Biochemist: Which surface of the target does this nanobody cover? The target is a bacterial DNA alkylation repair enzyme.

Target sequence: MAHFLDDDYDSAYPEMVAGLRSEEYYVNMMIAWYFATALAKQYESVLPYIEGKRLDDWTHNKAIQKSVESYRITDGQKKYLKSLKIARR

Starting nanobody: EVQLVESGGGLVQAGGSLRLFCAASGFPAGYYLDAWLRQAPGKRREWVATILNDDDQNYADSVKDRFTISRDNAKNTVSLQMNSLKPEDTAIYFCARLEFYIEGGNPYFTIYWGQGTQVTVSS

Backbone model:
């Protein structure tokens, strides 16, 4: 099993990552992947970051895209997350 | 053994300035993202500023235009210049270093923390 978020979760981690802003593609992919992973592991505590639009628009939509590709996200969760996508930037 | 050590905290009057320092040691060569966070009494830890590997800087809205994050790679230090301090800036300030990588198809996120330094702004 991959070692991520399970062992190191702290409410400050999503706050730090949500605050990152960059013009660099790989940084924004890192942020998106972090939140997709966090949603799969700690859905209820992480969901407010998506609902509150705490991320840059591109990163927000990318995080949702990565989340719905995860087998750990239920079909109901996928449907709800897709409804939170930001139309056009 | 990796270590982050903050310094520069203290008591200051509203409107004053402080400069915090974070000394990093024991980290292998690599790309790291450095940040300052703070925790006021009774509140959750709050992100303050981040400096990226190409010196791009990001700030929380509450500190924008008052705080400046900077890095000295030769000395392996990150600093936070805090100007126009307000009582609501009172908090323990933490230096953090973020490592992100993918290994075997899995993402890994590690955050290294300093012990924190107290900043108190009196009115």
């Amino acid at each position: 099993m991959a070692h991520f978020l399970d062992d190191d979760y702290d409410s400050a981690y999503p706050e730090m990552v949500a605050g990152l802003r960059s013009e660099e593609y790989y940084v924004n992919m890192m942020i998106a992947w972090y939140f997709a992973t966090a949603l799969a592991k700690q859905y209820e505590s992480v969901l407010p970051y998506i609902e509150g639009k705490r991320l840059d628009d591109w990163t927000h939509n990318k995080a949702i895209q990565k989340s719905v590709e995860s087998y750990r996200i239920t079909d109901g969760q996928k449907k709800y997350l897709k409804s939170l996508k930001i139309a056009r930037r | 053994e990796v270590q982050l050590v903050e310094s520069g905290g203290g008591l200051v009057q509203a409107g004053g300035s402080l400069r915090l320092f974070c000394a990093a040691s024991g980290f292998p060569a690599g790309y790291y993202l450095d940040a300052w966070l703070r925790q006021a009494p009774g509140k959750r830890r709050e992100w303050v500023a981040t400096i990226l590997n190409d010196d791009d800087q990001n700030y929380a809205d509450s500190v924008k235009d008052r705080f400046t994050i900077s890095r000295d790679n030769a000395k392996n230090t990150v600093s936070l210049q805090m100007n126009s301090l307000k009582p609501e800036d009172t908090a323990i300030y933490f230096c953090a270093r973020l490592e992100f990588y993918i290994e075997g198809g899995n993402p890994y996120f590690t955050i290294y923390w300093g012990q924190g330094t107290q900043v108190t702004v009196s009115s």

Structural biologist: A largely helical, hydrophobic patch. The binder's CDR3 lies against target Tyr13, Met30, Trp33 and Tyr34, while CDR1, CDR2 and the framework cover the area around target Met16 and Leu20. Numbering is sequential along each chain, with no antibody scheme. All structures and outcomes here come from computation, and none is measured.

Biochemist: What do you predict for target engagement if binder alanine 96 goes to tryptophan and proline 107 to lysine?

Structural biologist: Probably weaker engagement, so the starting sequence remains the working design. In CDR3, Ala96 has no steady target contact and Pro107 rests on target Trp33. The mutant cannot be placed reliably, and either the added bulk or the lost proline could be responsible.

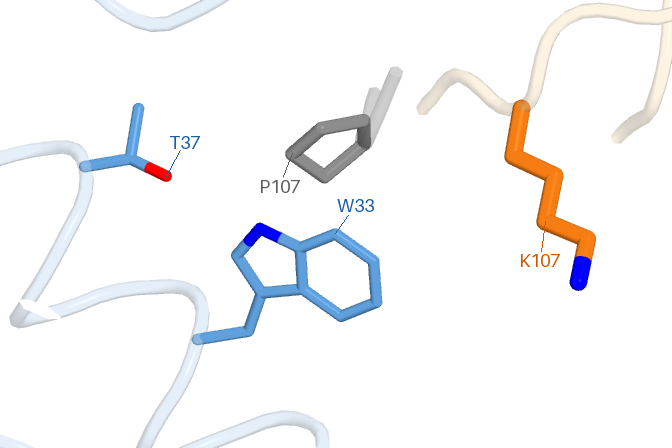
Proline 107 to lysine, overlaid on the earlier pose, with the old side chain gray, the new one orange, and target Trp33 and Thr37 blue. Dashes in these pictures mark polar contacts in a single prediction; a bond that most other predictions lack is treated as absent in the text.

Biochemist: Does asparagine 58 to alanine make the binder stickier?

Structural biologist: Yes, it is predicted to be stickier, and it becomes the working design. In CDR2, Asn58 touches target Leu20 and Arg21 and hydrogen bonds to the latter's backbone. Alanine sits against target Gly19 instead. Binder Leu33 loses target Met30, but binder Thr50 and Asp56 gain hydrogen bonds to the target's Met16 backbone and Ser22, respectively. A smaller side chain may let the loop settle better.

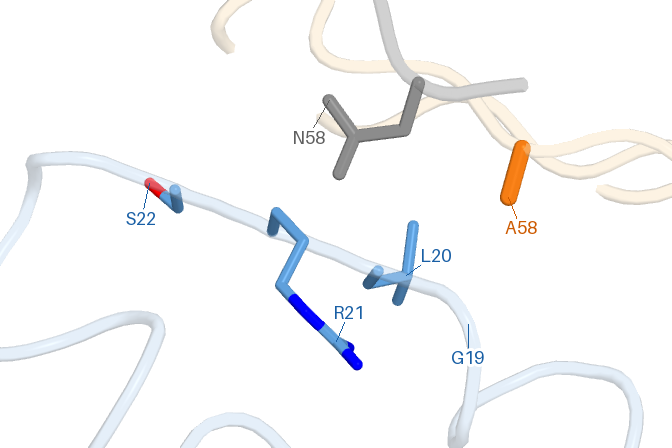
Asparagine 58 to alanine beside target Gly19, Leu20, Arg21 and Ser22.

Biochemist: Imagine changing the working design's tyrosine 31 to asparagine and isoleucine 111 to glutamate. How would affinity compare?

Structural biologist: Predicted affinity is far lower, and neither mutation is kept. Tyr31 in CDR1 lies against target Tyr26, and Ile111 in CDR3 against target Tyr13 and Met16. The mutant has no dependable pose. Burying a carboxylate in that greasy patch could be costly, though this pair alone cannot separate the effects.

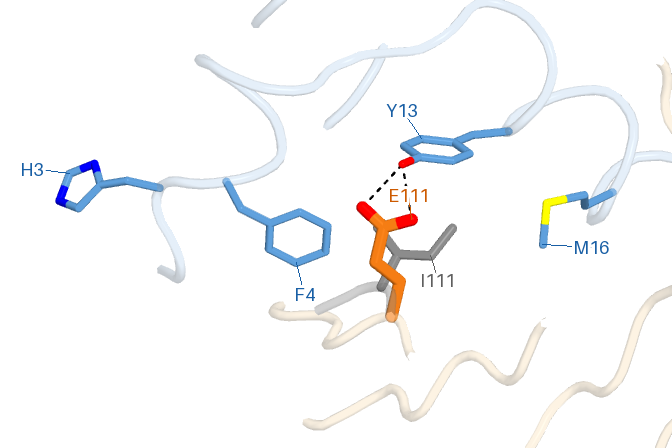
Isoleucine 111 to glutamate near target Tyr13 and Met16.

Biochemist: Is proline 107 to valine a gain-of-affinity mutation?

Structural biologist: No, computed affinity falls sharply, so proline stays. Its ring lies on target Trp33, whereas valine yields no convincing complex. Both are nonpolar, which suggests that proline's shape or its restraint of the loop matters.

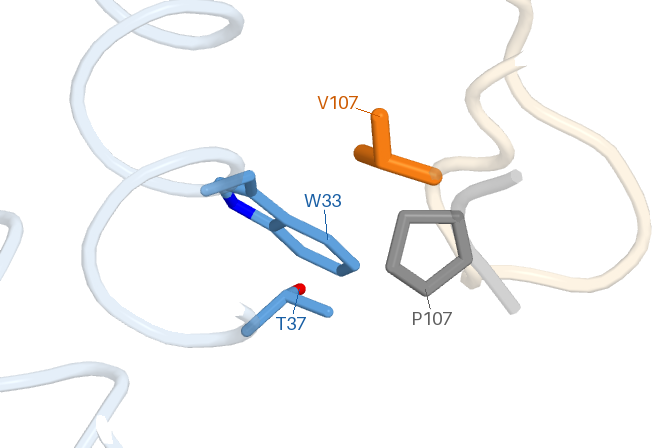
Proline 107 to valine beside target Trp33 and Thr37.

Biochemist: Does tyrosine 31 to asparagine, with isoleucine 111 to histidine, hurt or help binding?

Structural biologist: It is predicted to help, and both join the working design. Asn31 replaces packing against target Tyr26 with a hydrogen bond. His111 retains target Tyr13 and Met16, and also touches and hydrogen bonds to target Tyr34. Binder Leu33 and Ala96 gain contact with target Met16, and binder Asp54 no longer sits near the like charge of target Glu24. Since the glutamate mutant also carries Asn31, histidine is the favored of those two, perhaps because it can bond without burying a charge. Asn31's own contribution remains unknown.

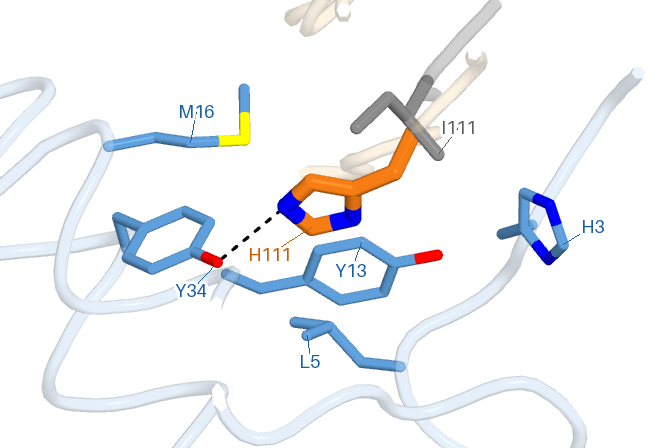
Isoleucine 111 to histidine among target Tyr13, Met16 and Tyr34.

Biochemist: By your best estimate, does isoleucine 102 to phenylalanine strengthen, weaken or preserve binding?

Structural biologist: It weakens it greatly, by this prediction, so isoleucine stays. This CDR3 residue leans on target Trp33, and with phenylalanine the binder's placement becomes uncertain. A broad, flat ring may not fit where the branched chain does.

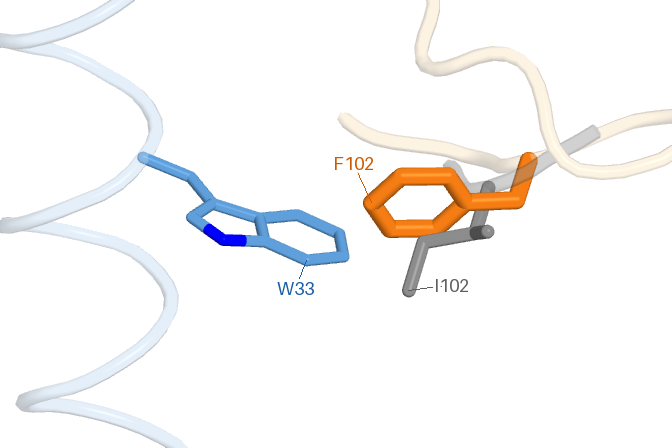
Isoleucine 102 to phenylalanine, overlaid on the earlier pose beside target Trp33.

Biochemist: Predict the consequence of asparagine 106 to glycine for engagement.

Structural biologist: Probably stronger engagement, and the working design takes it. Asn106 in CDR3 has no lasting contact, and glycine only grazes target Trp33. That explains little, though glycine's backbone freedom might ease the turn beside binder Pro107.

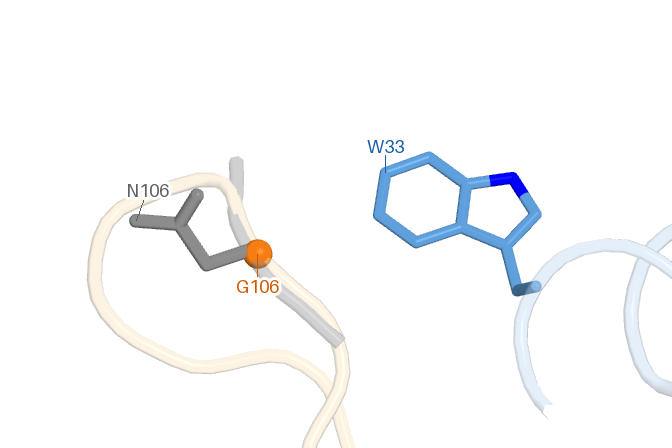
Asparagine 106 to glycine near target Trp33.

Biochemist: Does tyrosine 112 to tryptophan make it stickier?

Structural biologist: No, it is modelled as much less sticky and is dropped. Tyr112 in CDR3 meets target Ala2, while the mutant finds no trustworthy pose. The larger indole may be hard to accommodate at the loop's base.

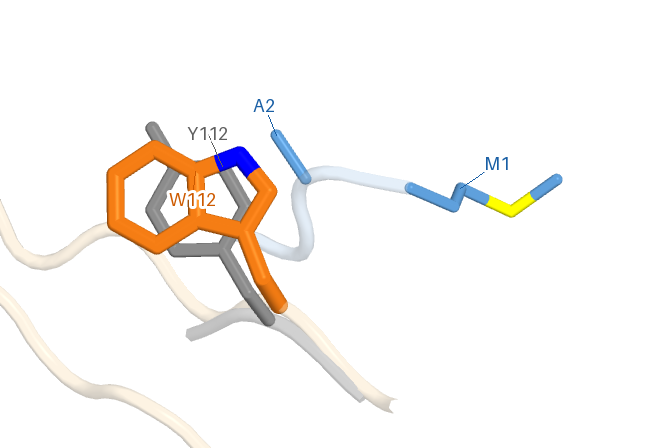
Tyrosine 112 to tryptophan, overlaid on the earlier pose near target Met1 and Ala2.

Biochemist: Suppose a mutant differs only by phenylalanine 100 to tyrosine and histidine 111 to arginine. How does its affinity compare?

Structural biologist: Expected affinity is far below the working design's, so the pair is set aside. In CDR3, Phe100 contacts target Met30. His111 nestles among target His3, Leu5, Tyr13, Met16 and Tyr34, hydrogen bonding to Tyr34 and, backbone to backbone, to His3. No reliable mutant complex emerges. Long, charged arginine may suit that niche poorly, but this pair does not isolate it.

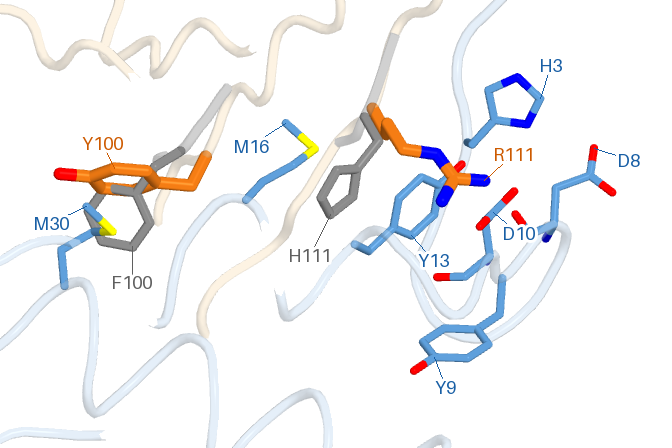
Histidine 111 to arginine and phenylalanine 100 to tyrosine, overlaid on the earlier pose near target Tyr13, Met16 and Met30.

Biochemist: Does proline 107 to tryptophan bring a gain in affinity?

Structural biologist: No, a large predicted loss, and proline remains. Tryptophan meets target Met30 instead of Trp33, the binder shifts, and its framework Leu37 loses target Met16. The bulky ring seems unable to take proline's place without disturbing the wider interface.

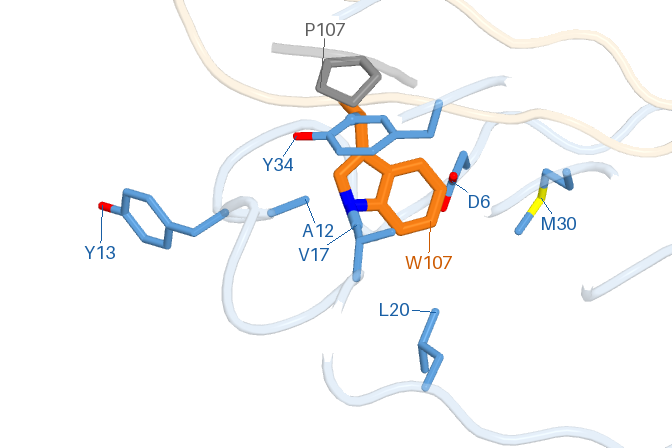
Proline 107 to tryptophan, with the old binder overlaid on the new pose and target Tyr13, Leu20, Met30 and Tyr34 drawn.

Biochemist: Say whether tyrosine 112 to isoleucine hurts or helps.

Structural biologist: It hurts predicted binding badly, so tyrosine stays. Isoleucine gives up target Ala2. Binder Arg45 gains a salt bridge to target Asp10, and binder Phe109 and His111 reach target Phe4. However, binder Leu33 leaves target Met16 and Leu20, and binder Asp56 loses its hydrogen bond to target Ser22. With tryptophan also disfavored, tyrosine's particular shape may help seat the binder.

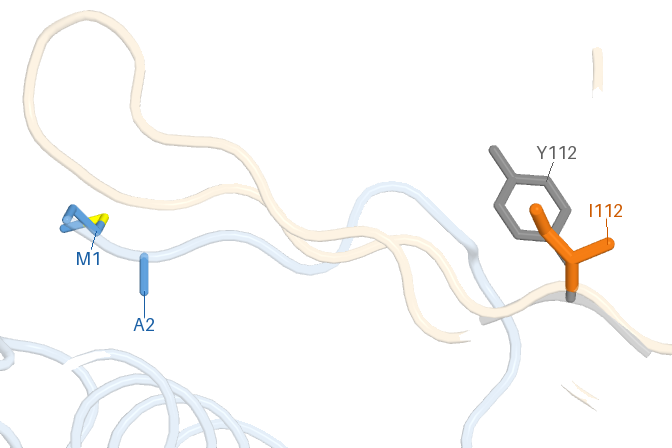
Tyrosine 112 to isoleucine near target Met1 and Ala2.

Biochemist: Would you estimate that phenylalanine 100 to tyrosine alone strengthens, weakens or preserves binding?

Structural biologist: It strengthens it, as computed, and enters the working design. The ring still lies on target Met30. Binder Ile102 also reaches that methionine and binder Arg45 forms a salt bridge with target Asp10, although binder Trp113 loses contact with that aspartate. The new hydroxyl has no evident target partner, so its benefit may be indirect. This points to Arg111 as the liability in the earlier pair.

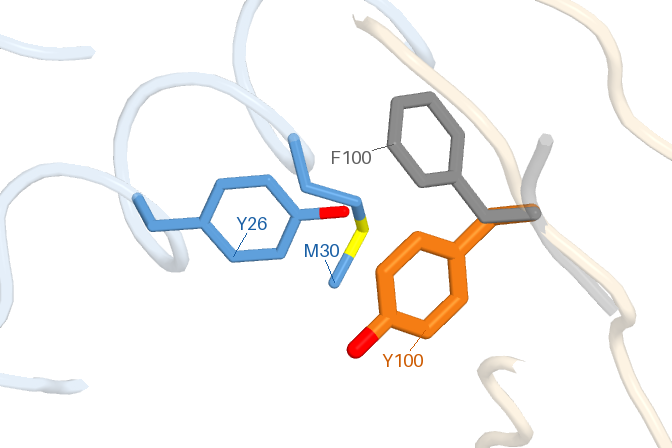
Phenylalanine 100 to tyrosine beside target Tyr26 and Met30.

Biochemist: On this working design, what do you predict for proline 107 to valine?

Structural biologist: Probably much weaker engagement again, so proline is retained. Valine keeps target Trp33, touches target Ala2 and makes backbone hydrogen bonds with target Met1 and His3. Binder Leu52 and Ile102 gain contacts too. Yet binder Leu37 loses target Ala12 and Met16, and binder Arg45 loses its salt bridge. The new contacts apparently do not compensate.

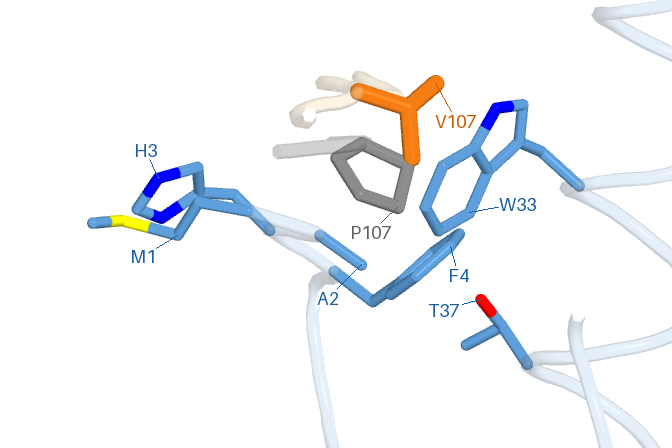
Proline 107 to valine with target Met1, Ala2, His3 and Trp33.

Biochemist: Is the binder stickier with threonine 110 to lysine?

Structural biologist: No, it is predicted to be about equally sticky, and the working design is unchanged. Thr110 in CDR3 has no consistent target partner, and lysine merely brushes target His3. The charge probably stays in solvent.

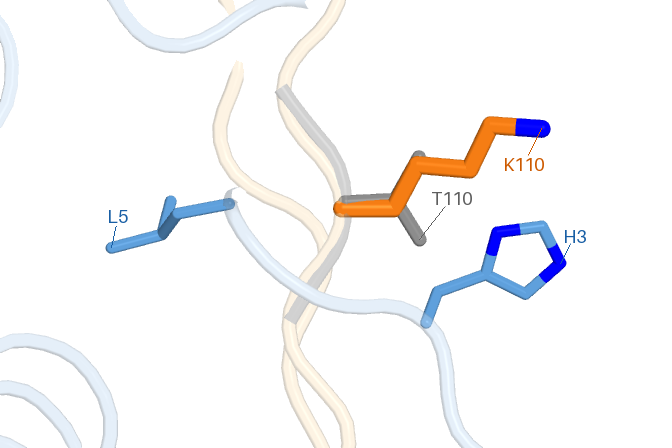
Threonine 110 to lysine near target His3 and Leu5.

Biochemist: Imagine changing binder leucine 33 to tryptophan and phenylalanine 109 to valine. How would affinity compare?

Structural biologist: Modelled affinity is far lower, and neither is carried forward. Leu33 in CDR1 covers target Met16 and Leu20, while Phe109 in CDR3 spans target Met30, Trp33, Tyr34 and Thr37. The mutant's position is unresolved. Crowding at the first site, a cavity at the second, or both could explain it.

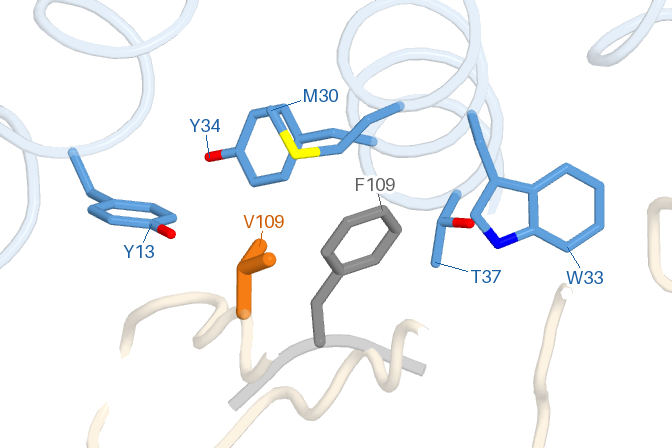
Phenylalanine 109 to valine among target Met30, Trp33, Tyr34 and Thr37.

Biochemist: Is glutamate 103 to arginine a gain-of-affinity mutation?

Structural biologist: No, it reduces predicted affinity, so glutamate stays. Glu103 in CDR3 rests against target Tyr26. Arginine holds no steady contact, and binder Leu37 loses target Met16. No salt bridge to the target is broken, so lost packing may matter more than the reversed charge.

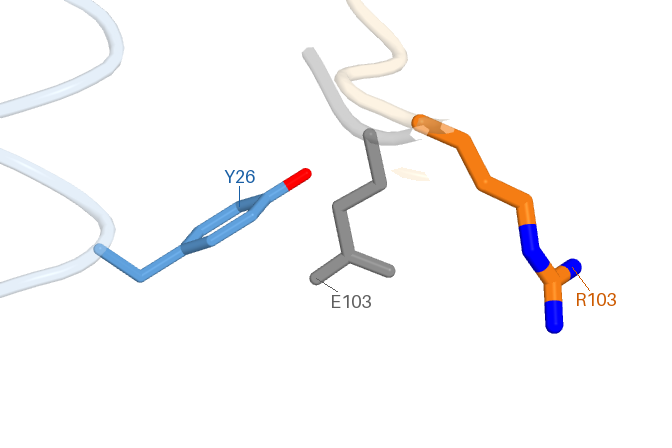
Glutamate 103 to arginine beside target Tyr26.

Biochemist: Does tyrosine 108 to isoleucine hurt or help?

Structural biologist: It is expected to hurt binding and is not kept. Neither side chain steadily touches the target from this CDR3 position in the current complex, so the contacts do not explain the loss.

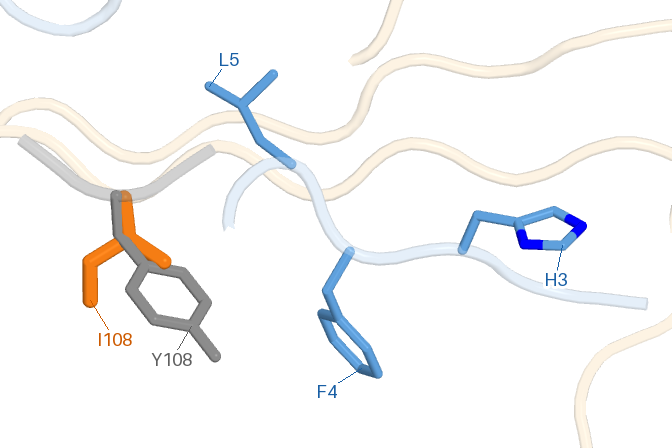
Tyrosine 108 to isoleucine near target His3, Phe4 and Leu5.

Biochemist: What is your estimate for binder leucine 33 to glycine: stronger, weaker or preserved binding?

Structural biologist: Much weaker, by this prediction, so leucine stays. Glycine removes the side chain covering target Met16 and Leu20, and no credible pose remains. Hydrophobic filling seems important here, though glycine may also loosen the backbone.

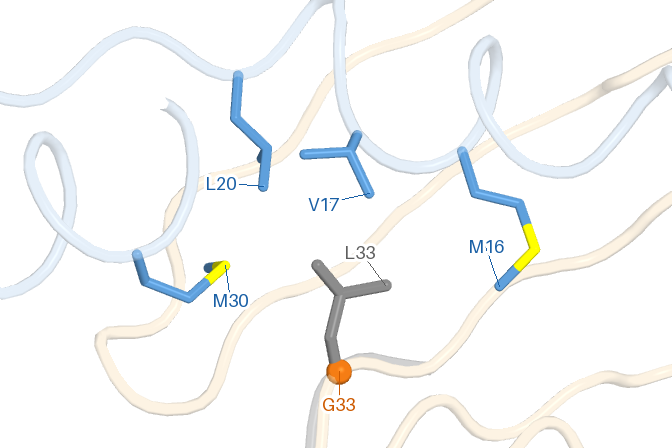
Leucine 33 to glycine, overlaid on the earlier pose near target Met16 and Leu20.

Biochemist: Predict what glycine 105 to lysine does to engagement.

Structural biologist: Probably weaker engagement, so glycine remains. Neither residue makes a lasting target contact from this CDR3 position. Binder Asn31 gains packing against target Tyr26, while binder Leu37 loses target Ala12. The loop may need glycine's flexibility, but the contacts leave the cause unclear.

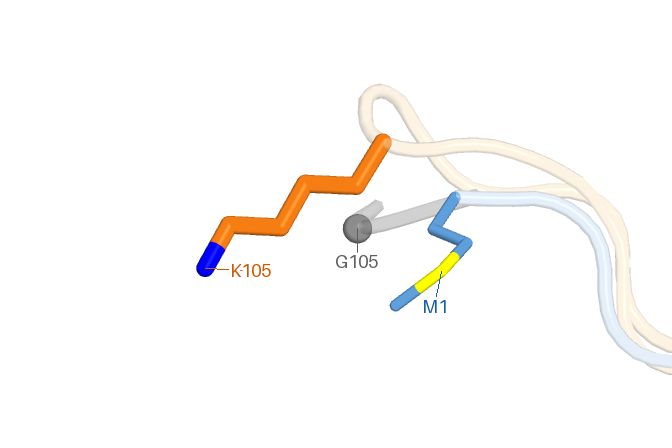
Glycine 105 to lysine near target Met1.

Biochemist: Which design comes out best overall?

Structural biologist: The one combining tyrosine 31 to asparagine, asparagine 58 to alanine, phenylalanine 100 to tyrosine, asparagine 106 to glycine and isoleucine 111 to histidine. It is predicted to bind far better than the start, with a confidently modelled interface.

Final sequence: EVQLVESGGGLVQAGGSLRLFCAASGFPAGNYLDAWLRQAPGKRREWVATILNDDDQAYADSVKDRFTISRDNAKNTVSLQMNSLKPEDTAIYFCARLEYYIEGGGPYFTHYWGQGTQVTVSS

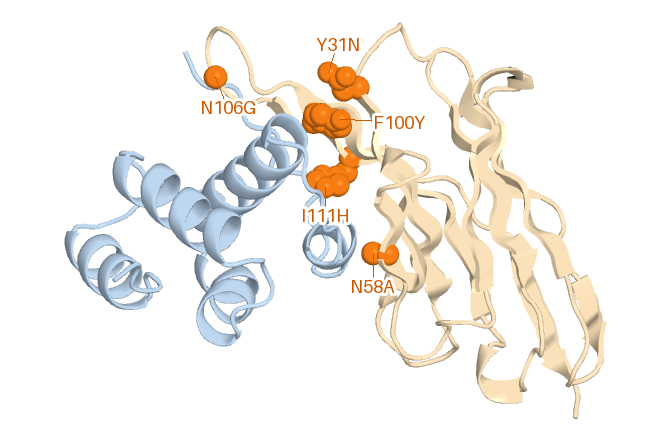
The whole final complex, with the target pale blue, the binder pale orange and the side chains that differ from the start as orange spheres.

Biochemist: What does this target want from a binder?

Structural biologist: The predictions favor closely fitted, mostly nonpolar cover for two patches. Around target Met16 and Leu20, that means binder Leu33, supported by Leu37, Trp47 and Thr50, with a small residue at 58. Around target Met30, Trp33 and Tyr34, it means binder Tyr100, branched Ile102, rigid Pro107 and the ring of Phe109, though that last residue is never changed alone.

They also favor histidine at binder 111, which combines packing with a hydrogen bond to target Tyr34, and glycines at 105 and 106. Polar links join binder Arg45 to target Asp10 and binder Asp56 to target Ser22.

In the binder, they disfavor glutamate or arginine at 111, phenylalanine at 102, stripping the side chain from 33, and every tested replacement of Glu103, Pro107, Tyr108 or Tyr112. Extra bulk or new contacts are no guarantee of better predicted binding, especially when packing around target Met16 is lost in exchange.